Target, a diacylglycerol kinase family protein from Vibrio: MKKIRAILNGKKAGNPELRDAIMKMRDRGVDVQVRVTWESQDMPRLVKEAVTDGIERIVVAGGDGTVNEAASALIHIDHESRPELAIIPLGTANDFATAN

Starting binder, a nanobody: QVQLVESGGGLVQAGGSLRLSCAASGYTSSNYANGWYRQAPGKERELVAGIISGSGSTYYADSVKGRFTISRDNAKNTVYLQMNSLKPEDTAVYYCAATDLDRDLEQYWGQGTQVTVSS

Co-folded model of the target and the binder:
């Protein structure tokens, strides 16, 4: 089973488009493990948690600020341990779920 | 079906305290994002405080930091909002919400409880 750590903005966790995208991936057999951020400082912690847990692919959902936070946290991870980063732009989340 | 019931609202003088409760039923997983929102007349609903049931991570809006405390009793599936040093600006209908992070990511809402802070 393919495993993905999805990191969502907790303030936007009720977004129905995001829900639909994640549920489509889960219906296809993907193990989507959800974590949420409340504040920008949560992202480095959650990225390090994913690395410690052996996660190889992190998916973030949100705008440019969320993407920048995730990318900045990943730069500090050794290349050998660094997870792949994928982005779900709000407004195209169904396209992302279908591709994965 | 997840159902959320708020209680503990009422009328209180400025500087006073209230404790809101949100009793949940119908949870089918253990990983929820719980939140307290409020909506004053003519304003948009705003997130006041949040808590993640698994990690215990919390959030507070700047307008309530140091005055409000969110907590969770896992055995009772109940989320609390302790509101201290209340101000008239805190007057609103307070809603609890829950998002099931592991199952369906649906957001469930209570009916709301009125908090009125008089000067």
């Amino acid at each position: 089973m393919k495993k993905i750590r999805a990191i969502l903005n907790g303030k936007k966790a009720g977004n129905p488009e995001l829900r639909d995208a994640i549920m489509k991936m889960r219906d296809r057999g993907v193990d989507v493990q959800v974590r949420v951020t409340w504040e920008s400082q949560d992202m480095p912690r959650l990225v390090k948690e994913a690395v410690t847990d052996g996660i190889e692919r992190i998916v973030v959902a949100g705008g440019d600020g969320t993407v920048n936070e995730a990318a900045s946290a990943l730069i500090h991870i050794d290349h050998e341990s660094r997870p792949e980063l994928a982005i779900i732009p709000l407004g195209t989340a169904n396209d992302f779920a279908t591709a994965n | 079906q997840v159902q959320l019931v708020e209680s503990g609202g009422g009328l209180v003088q400025a500087g006073g305290s209230l404790r809101l409760s949100c009793a949940a039923s119908g949870y089918t997983s253990s990983n929820y994002a719980n939140g307290w929102y409020r909506q004053a007349p003519g304003k948009e609903r705003e997130l006041v405080a949040g808590i993640i049931s698994g990690s215990g991570s919390t959030y507070y809006a700047d307008s309530v930091k140091g005055r409000f405390t969110i907590s969770r009793d896992n055995a009772k599936n109940t989320v609390y909002l302790q509101m201290n040093s209340l101000k008239p600006e805190d007057t609103a209908v307070y809603y609890c919400a829950a998002t099931d992070l592991d199952r369906d990511l649906e957001q469930y809402w209570g009916q709301g409880t009125q908090v009125t802070v008089s000067s």

The site spans a target loop carrying Lys11, Ala13 and Gly14, a helix presenting Arg19, Ile22 and Arg26, and a strand whose Val34 and Val36 lead to Trp38 in another loop. The nanobody's CDR2 lies around Trp38, while its CDR3 reaches across to the helix. Residues are numbered sequentially along each chain, not by an antibody scheme.

All structures and binding outcomes here are computed, and none has been checked by experiment. Each mutant is made from the incumbent, the best binder so far.

Binder aspartate 104, in CDR3, makes a backbone hydrogen bond to target Arg19. What follows from changing aspartate 104 to phenylalanine?

Result: The mutant is predicted to bind more weakly and is set aside. It has no reliable pose to explain why, though a large hydrophobic ring may suit this part of the loop less than a small polar group.

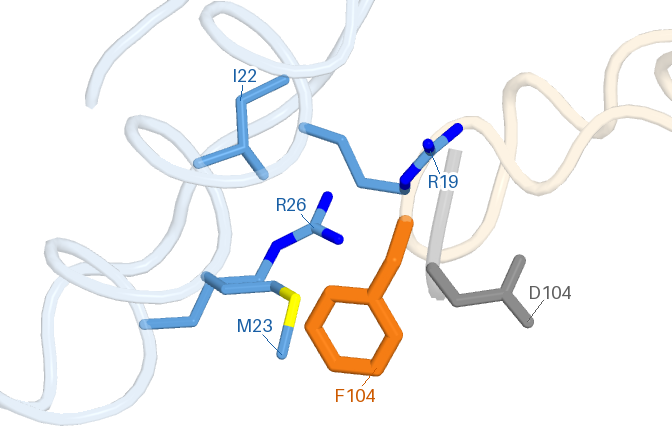
Aspartate 104 to phenylalanine, with the old side chain gray, the new one orange, and target Arg19, Ile22, Met23 and Arg26 blue. Throughout, dashed lines are the polar contacts of just the one model drawn; the discussion ignores those that don't recur across predictions.

Binder Gly50, in CDR2, grazes target Trp38, and the backbone of binder Asp102, in CDR3, hydrogen-bonds to target Arg26. How do glycine 50 to isoleucine and aspartate 102 to glutamate fare together?

Result: The pair is predicted to bind far more weakly, so the incumbent stays. No dependable complex emerges. Adding a branched side chain to glycine is more drastic than lengthening an acid, but this mutant cannot separate the two.

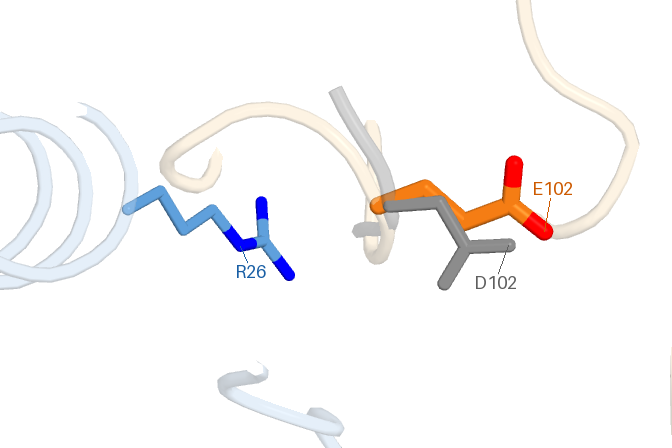
Aspartate 102 to glutamate beside target Arg26, overlaid on the incumbent's pose.

What about glycine 50 to methionine alone, at that same light contact with target Trp38?

Result: This mutant is also predicted to bind far more weakly, and is dropped. Its position on the target is uncertain. Methionine is flexible, so its failure suggests there is little room here for a sizeable side chain.

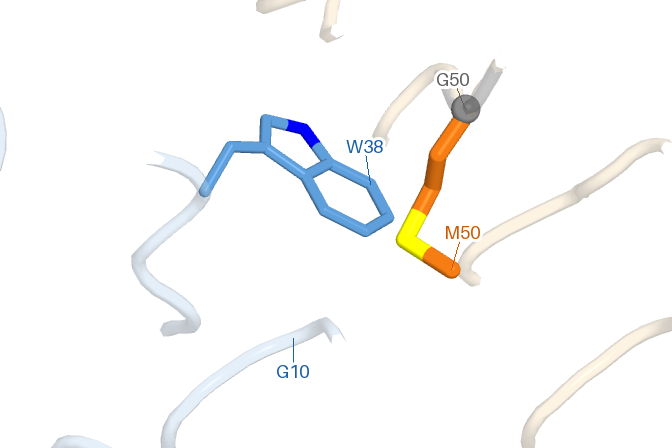
Glycine 50 to methionine near target Gly10 and Trp38, overlaid on the incumbent's pose.

Leucine is shorter than methionine and forked at its tip. What does glycine 50 to leucine do beside target Trp38?

Result: Predicted binding is again far weaker, with no trustworthy pose, and Gly50 stays. The likely explanation is that glycine leaves space for the target's tryptophan ring.

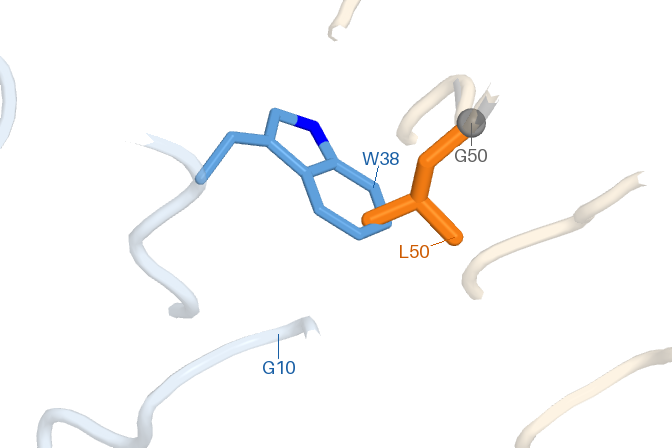
Glycine 50 to leucine near target Gly10 and Trp38, overlaid on the incumbent's pose.

Binder Thr58, also in CDR2, only brushes target Trp38. What is the effect of threonine 58 to isoleucine?

Result: The mutant is predicted to bind about as tightly as the incumbent, which is retained. Isoleucine makes the same marginal contact, so its extra hydrophobic surface probably goes unused.

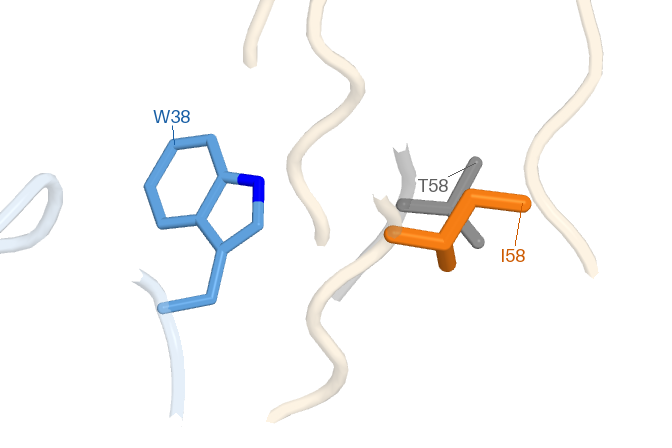
Threonine 58 to isoleucine, with target Trp38.

The next mutant combines threonine 58 to arginine, at the edge of target Trp38, with aspartate 102 to glycine, where the binder's backbone bonds to target Arg26. How does it compare?

Result: It is predicted to bind much more weakly and is discarded, with no settled pose to inspect. Glycine might loosen CDR3, or arginine might fit poorly in CDR2.

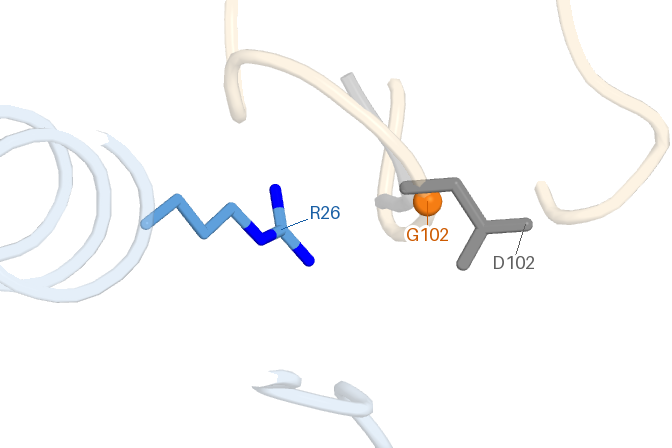
Aspartate 102 to glycine, with target Arg26.

In CDR2, Tyr59 rests against target Lys11, Trp38 and Glu39; in CDR3, Leu105 lies against target Arg19 and Ile22. What happens with tyrosine 59 to isoleucine plus leucine 105 to asparagine?

Result: Far weaker binding is predicted, and neither change is kept. The new contacts cannot be read reliably. One change removes an aromatic ring and the other makes a hydrophobic contact polar, so either could be responsible.

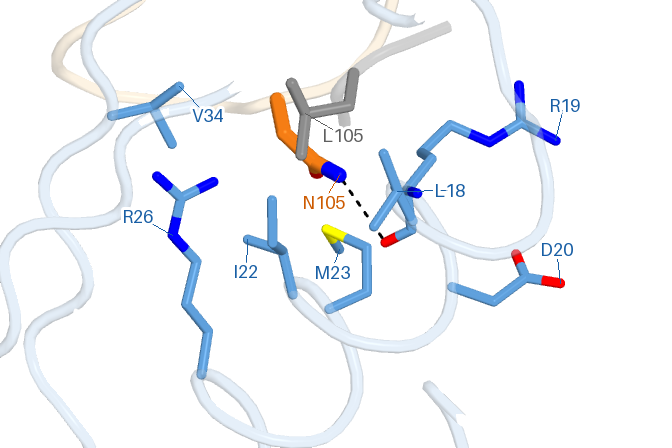
Leucine 105 to asparagine among target Leu18, Arg19, Asp20, Ile22, Met23, Arg26 and Val34.

Binder Ser57 skims target Trp38 and Arg45, close to where binder Tyr59 meets target Lys11, Trp38 and Glu39. What do serine 57 to glutamine and tyrosine 59 to valine do?

Result: The incumbent holds, as the mutant is predicted to bind far more weakly and cannot be placed with confidence. Valine may be too small to stand in for the ring, although the glutamine could also contribute.

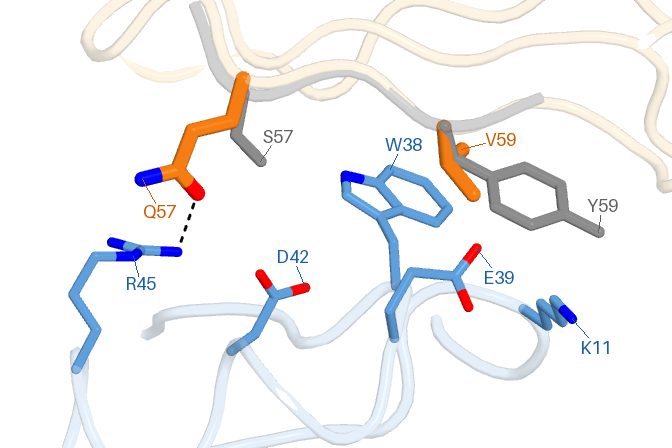
Tyrosine 59 to valine and serine 57 to glutamine, with target Lys11, Trp38, Glu39, Asp42 and Arg45.

Binder Ala33, in CDR1, has no consistent contact with the target, while Gln107, in CDR3, sits against target Gly14. What comes of alanine 33 to valine with glutamine 107 to arginine?

Result: This mutant is predicted to bind more tightly and becomes the incumbent. Val33 reaches target Val36 and Trp38, and Arg107 hydrogen-bonds to the backbone of target Ala13. Binder Asn31 also gains a hydrogen bond to the backbone of target Val34, while binder Leu47 and Tyr59 lose touch with target Trp38 and Glu39, respectively. The new packing and bonds plausibly outweigh those losses, but neither change can be credited alone.

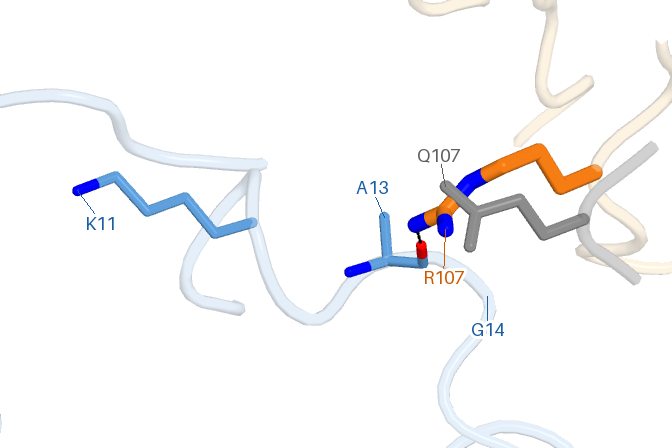
Glutamine 107 to arginine, with target Lys11, Ala13 and Gly14.

Binder Ile51, in CDR2, makes only glancing contact with target Trp38. How does isoleucine 51 to alanine fare?

Result: Predicted binding is about the same, and the change is not adopted. Ala51 stays marginal. Binder Leu47 regains target Trp38 while binder Ser57 loses a backbone hydrogen bond to it, perhaps an even trade.

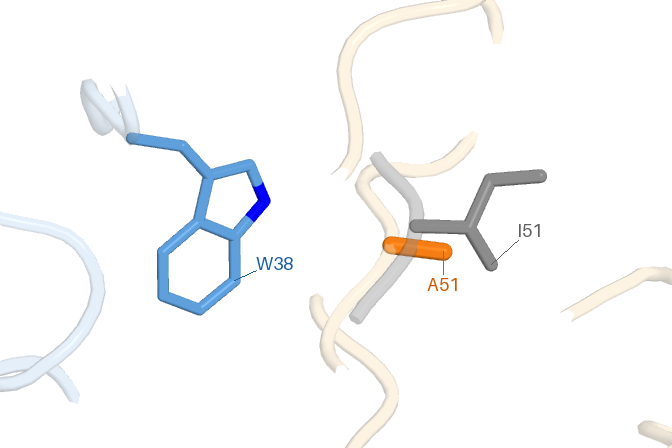
Isoleucine 51 to alanine, with target Trp38.

Binder Val33 contacts target Val36 and Trp38, and the backbone of binder Ser57 bonds to that tryptophan. What follows from valine 33 to alanine together with serine 57 to arginine?

Result: The mutant is predicted to bind far more weakly and is rejected. Ala33 keeps target Trp38 but loses Val36, and binder Asn31 loses its bond to target Val34. Arg57 forms salt bridges with target Glu39 and Asp42, yet sits near the positive target Arg45. Lost packing, charge repulsion or both may outweigh the bridges.

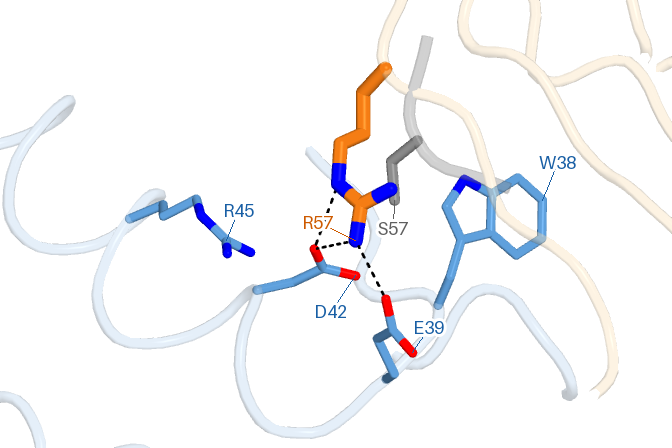
Serine 57 to arginine, with target Trp38, Glu39, Asp42 and Arg45.

Binder Tyr59 now leans on target Lys11 and Trp38. What does tyrosine 59 to tryptophan do?

Result: It is predicted to bind about equally well, so tyrosine stays. Trp59 keeps both contacts, and binder Leu47 picks up target Trp38. Either aromatic ring seems able to supply a flat packing surface here.

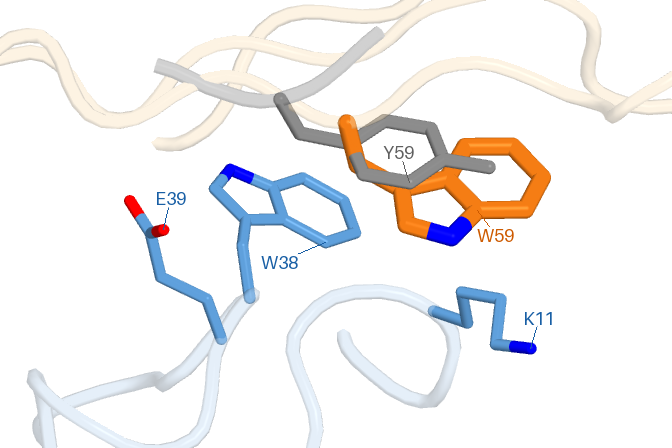
Tyrosine 59 to tryptophan, with target Lys11, Trp38 and Glu39.

Binder Glu106, in CDR3, lies along target Arg19 and forms a salt bridge with it. What is the effect of glutamate 106 to tyrosine?

Result: Predicted binding hardly moves, and the incumbent is retained. Tyrosine keeps the packing without the salt bridge, suggesting that the charge pair adds little or that the ring makes up for it.

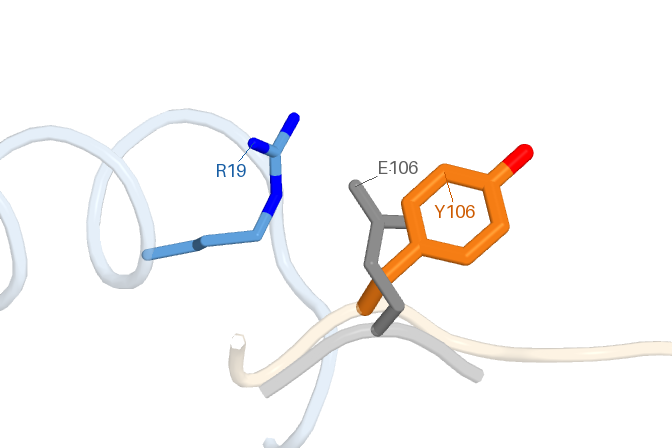
Glutamate 106 to tyrosine, with target Arg19.

In CDR2, Gly50 just reaches target Trp38, and Ile52 presses against target Val36 and Trp38. How do glycine 50 to valine and isoleucine 52 to leucine compare?

Result: This pair is predicted to bind far more weakly, lacks a credible pose and is dropped. That fits the crowding inferred at position 50, though the leucine's own effect remains unknown.

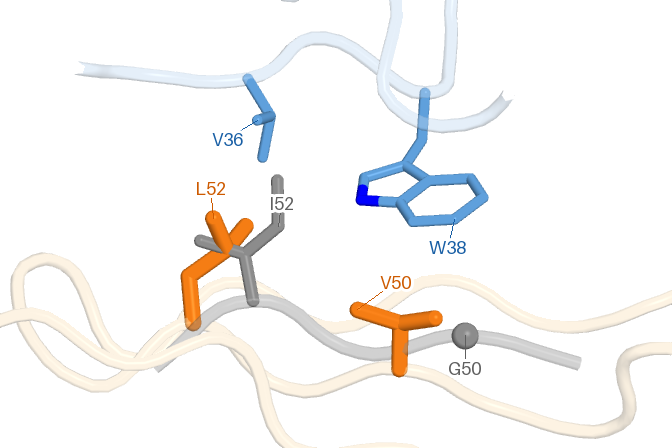
Isoleucine 52 to leucine and glycine 50 to valine, with target Val36 and Trp38.

Binder Leu101, in CDR3, covers target Val34 and Val36 and bonds through its backbone to target Arg26; binder Tyr59 meets target Lys11 and Trp38. What about tyrosine 59 to threonine with leucine 101 to alanine?

Result: The prediction is for much weaker binding, so both original residues stay. No clear pose is found. Both changes shrink side chains that pack against the target, and lost surface at either could explain it.

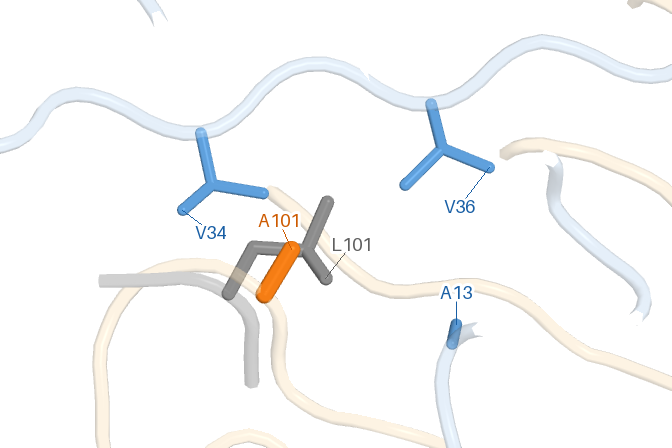
Leucine 101 to alanine, with target Ala13, Val34 and Val36.

In the incumbent, Ile51 grazes target Trp38, and Thr99, in CDR3, only brushes target Ala13. What happens when isoleucine 51 to alanine accompanies threonine 99 to valine?

Result: The mutant is predicted to bind more tightly, and both changes carry forward. Val99 nestles against target Ala13 and Gly14; binder Leu47 again gains target Trp38 as binder Ser57 loses its bond there. Since Ala51 alone is neutral, valine probably drives the gain, with a methyl suiting this small nonpolar patch better than a hydroxyl.

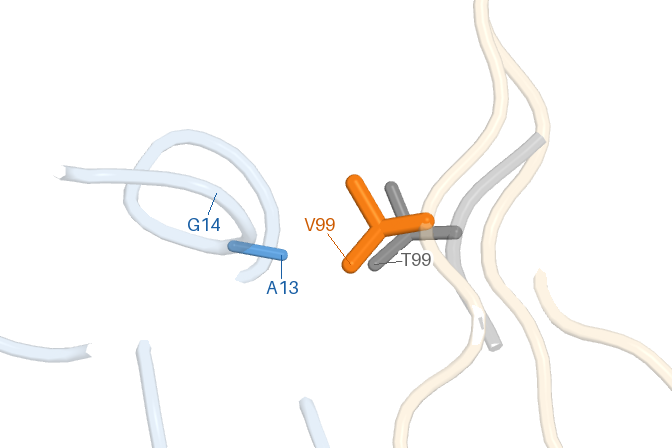
Threonine 99 to valine, with target Ala13 and Gly14.

Binder Leu105 now touches target Arg19, Ile22 and Val34. What comes of leucine 105 to tyrosine?

Result: Predicted to bind more tightly, this mutant takes over as incumbent. Tyr105 keeps those contacts and adds target Leu8, Ala13, Gly14 and Leu18, apparently filling a hollow between helix, loop and strand. Binder Asp102 gains a salt bridge with target Arg26, and binder Leu47 trades target Trp38 for Lys11. Hydrogen bonds from binder Ser57 to target Asp42 and from binder Arg107 to the backbone of target Lys11 are lost.

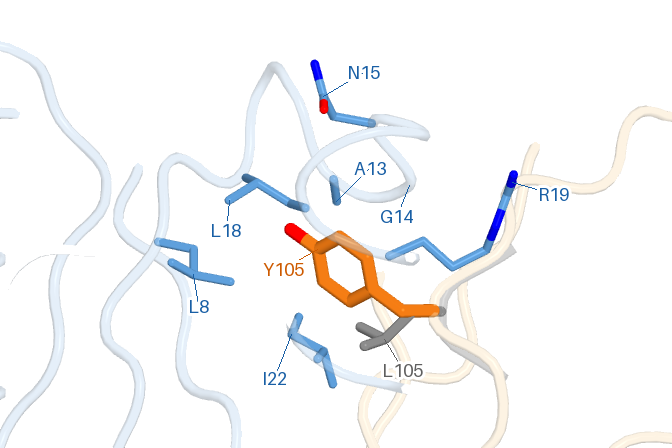
Leucine 105 to tyrosine among target Leu8, Ala13, Gly14, Asn15, Leu18, Arg19 and Ile22.

The best design overall carries Val33, Ala51, Val99, Tyr105 and Arg107. It is predicted to bind far more tightly than the start, through a confidently modelled interface.

Its sequence is: QVQLVESGGGLVQAGGSLRLSCAASGYTSSNYVNGWYRQAPGKERELVAGAISGSGSTYYADSVKGRFTISRDNAKNTVYLQMNSLKPEDTAVYYCAAVDLDRDYERYWGQGTQVTVSS

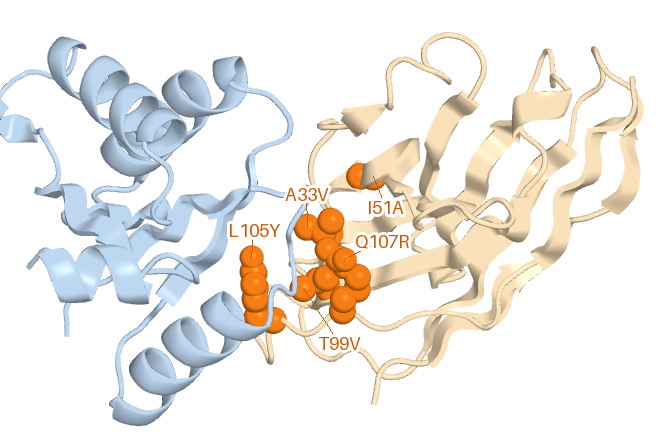
The final complex, with the target pale blue, the binder pale orange and the side chains that differ from the start as orange spheres.

What does this target want from a binder? The predictions favor close hydrophobic packing in two areas. In CDR3, that means a large aromatic at 105 between the target's helix, loop and strand, valine at 99 against target Ala13 and Gly14, and leucine at 101 over target Val34 and Val36. Around target Trp38, it means branched aliphatic residues at 33 and 52, an aromatic at 59 and glycine at 50.

Polar contacts complete the favored interface. Binder Asn31 and Arg107 bond to the target's backbone, while binder Asp102 and the backbone at 101 and 103 hold target Arg26. Binder positions 51, 58 and 106 tolerate the single changes tried. The predictions argue most clearly against bulk at 50, and also against phenylalanine at 104. Smaller side chains at 59 or 101, asparagine at 105, arginine at 57 and replacements for Asp102 look risky too, though that evidence comes only from paired changes.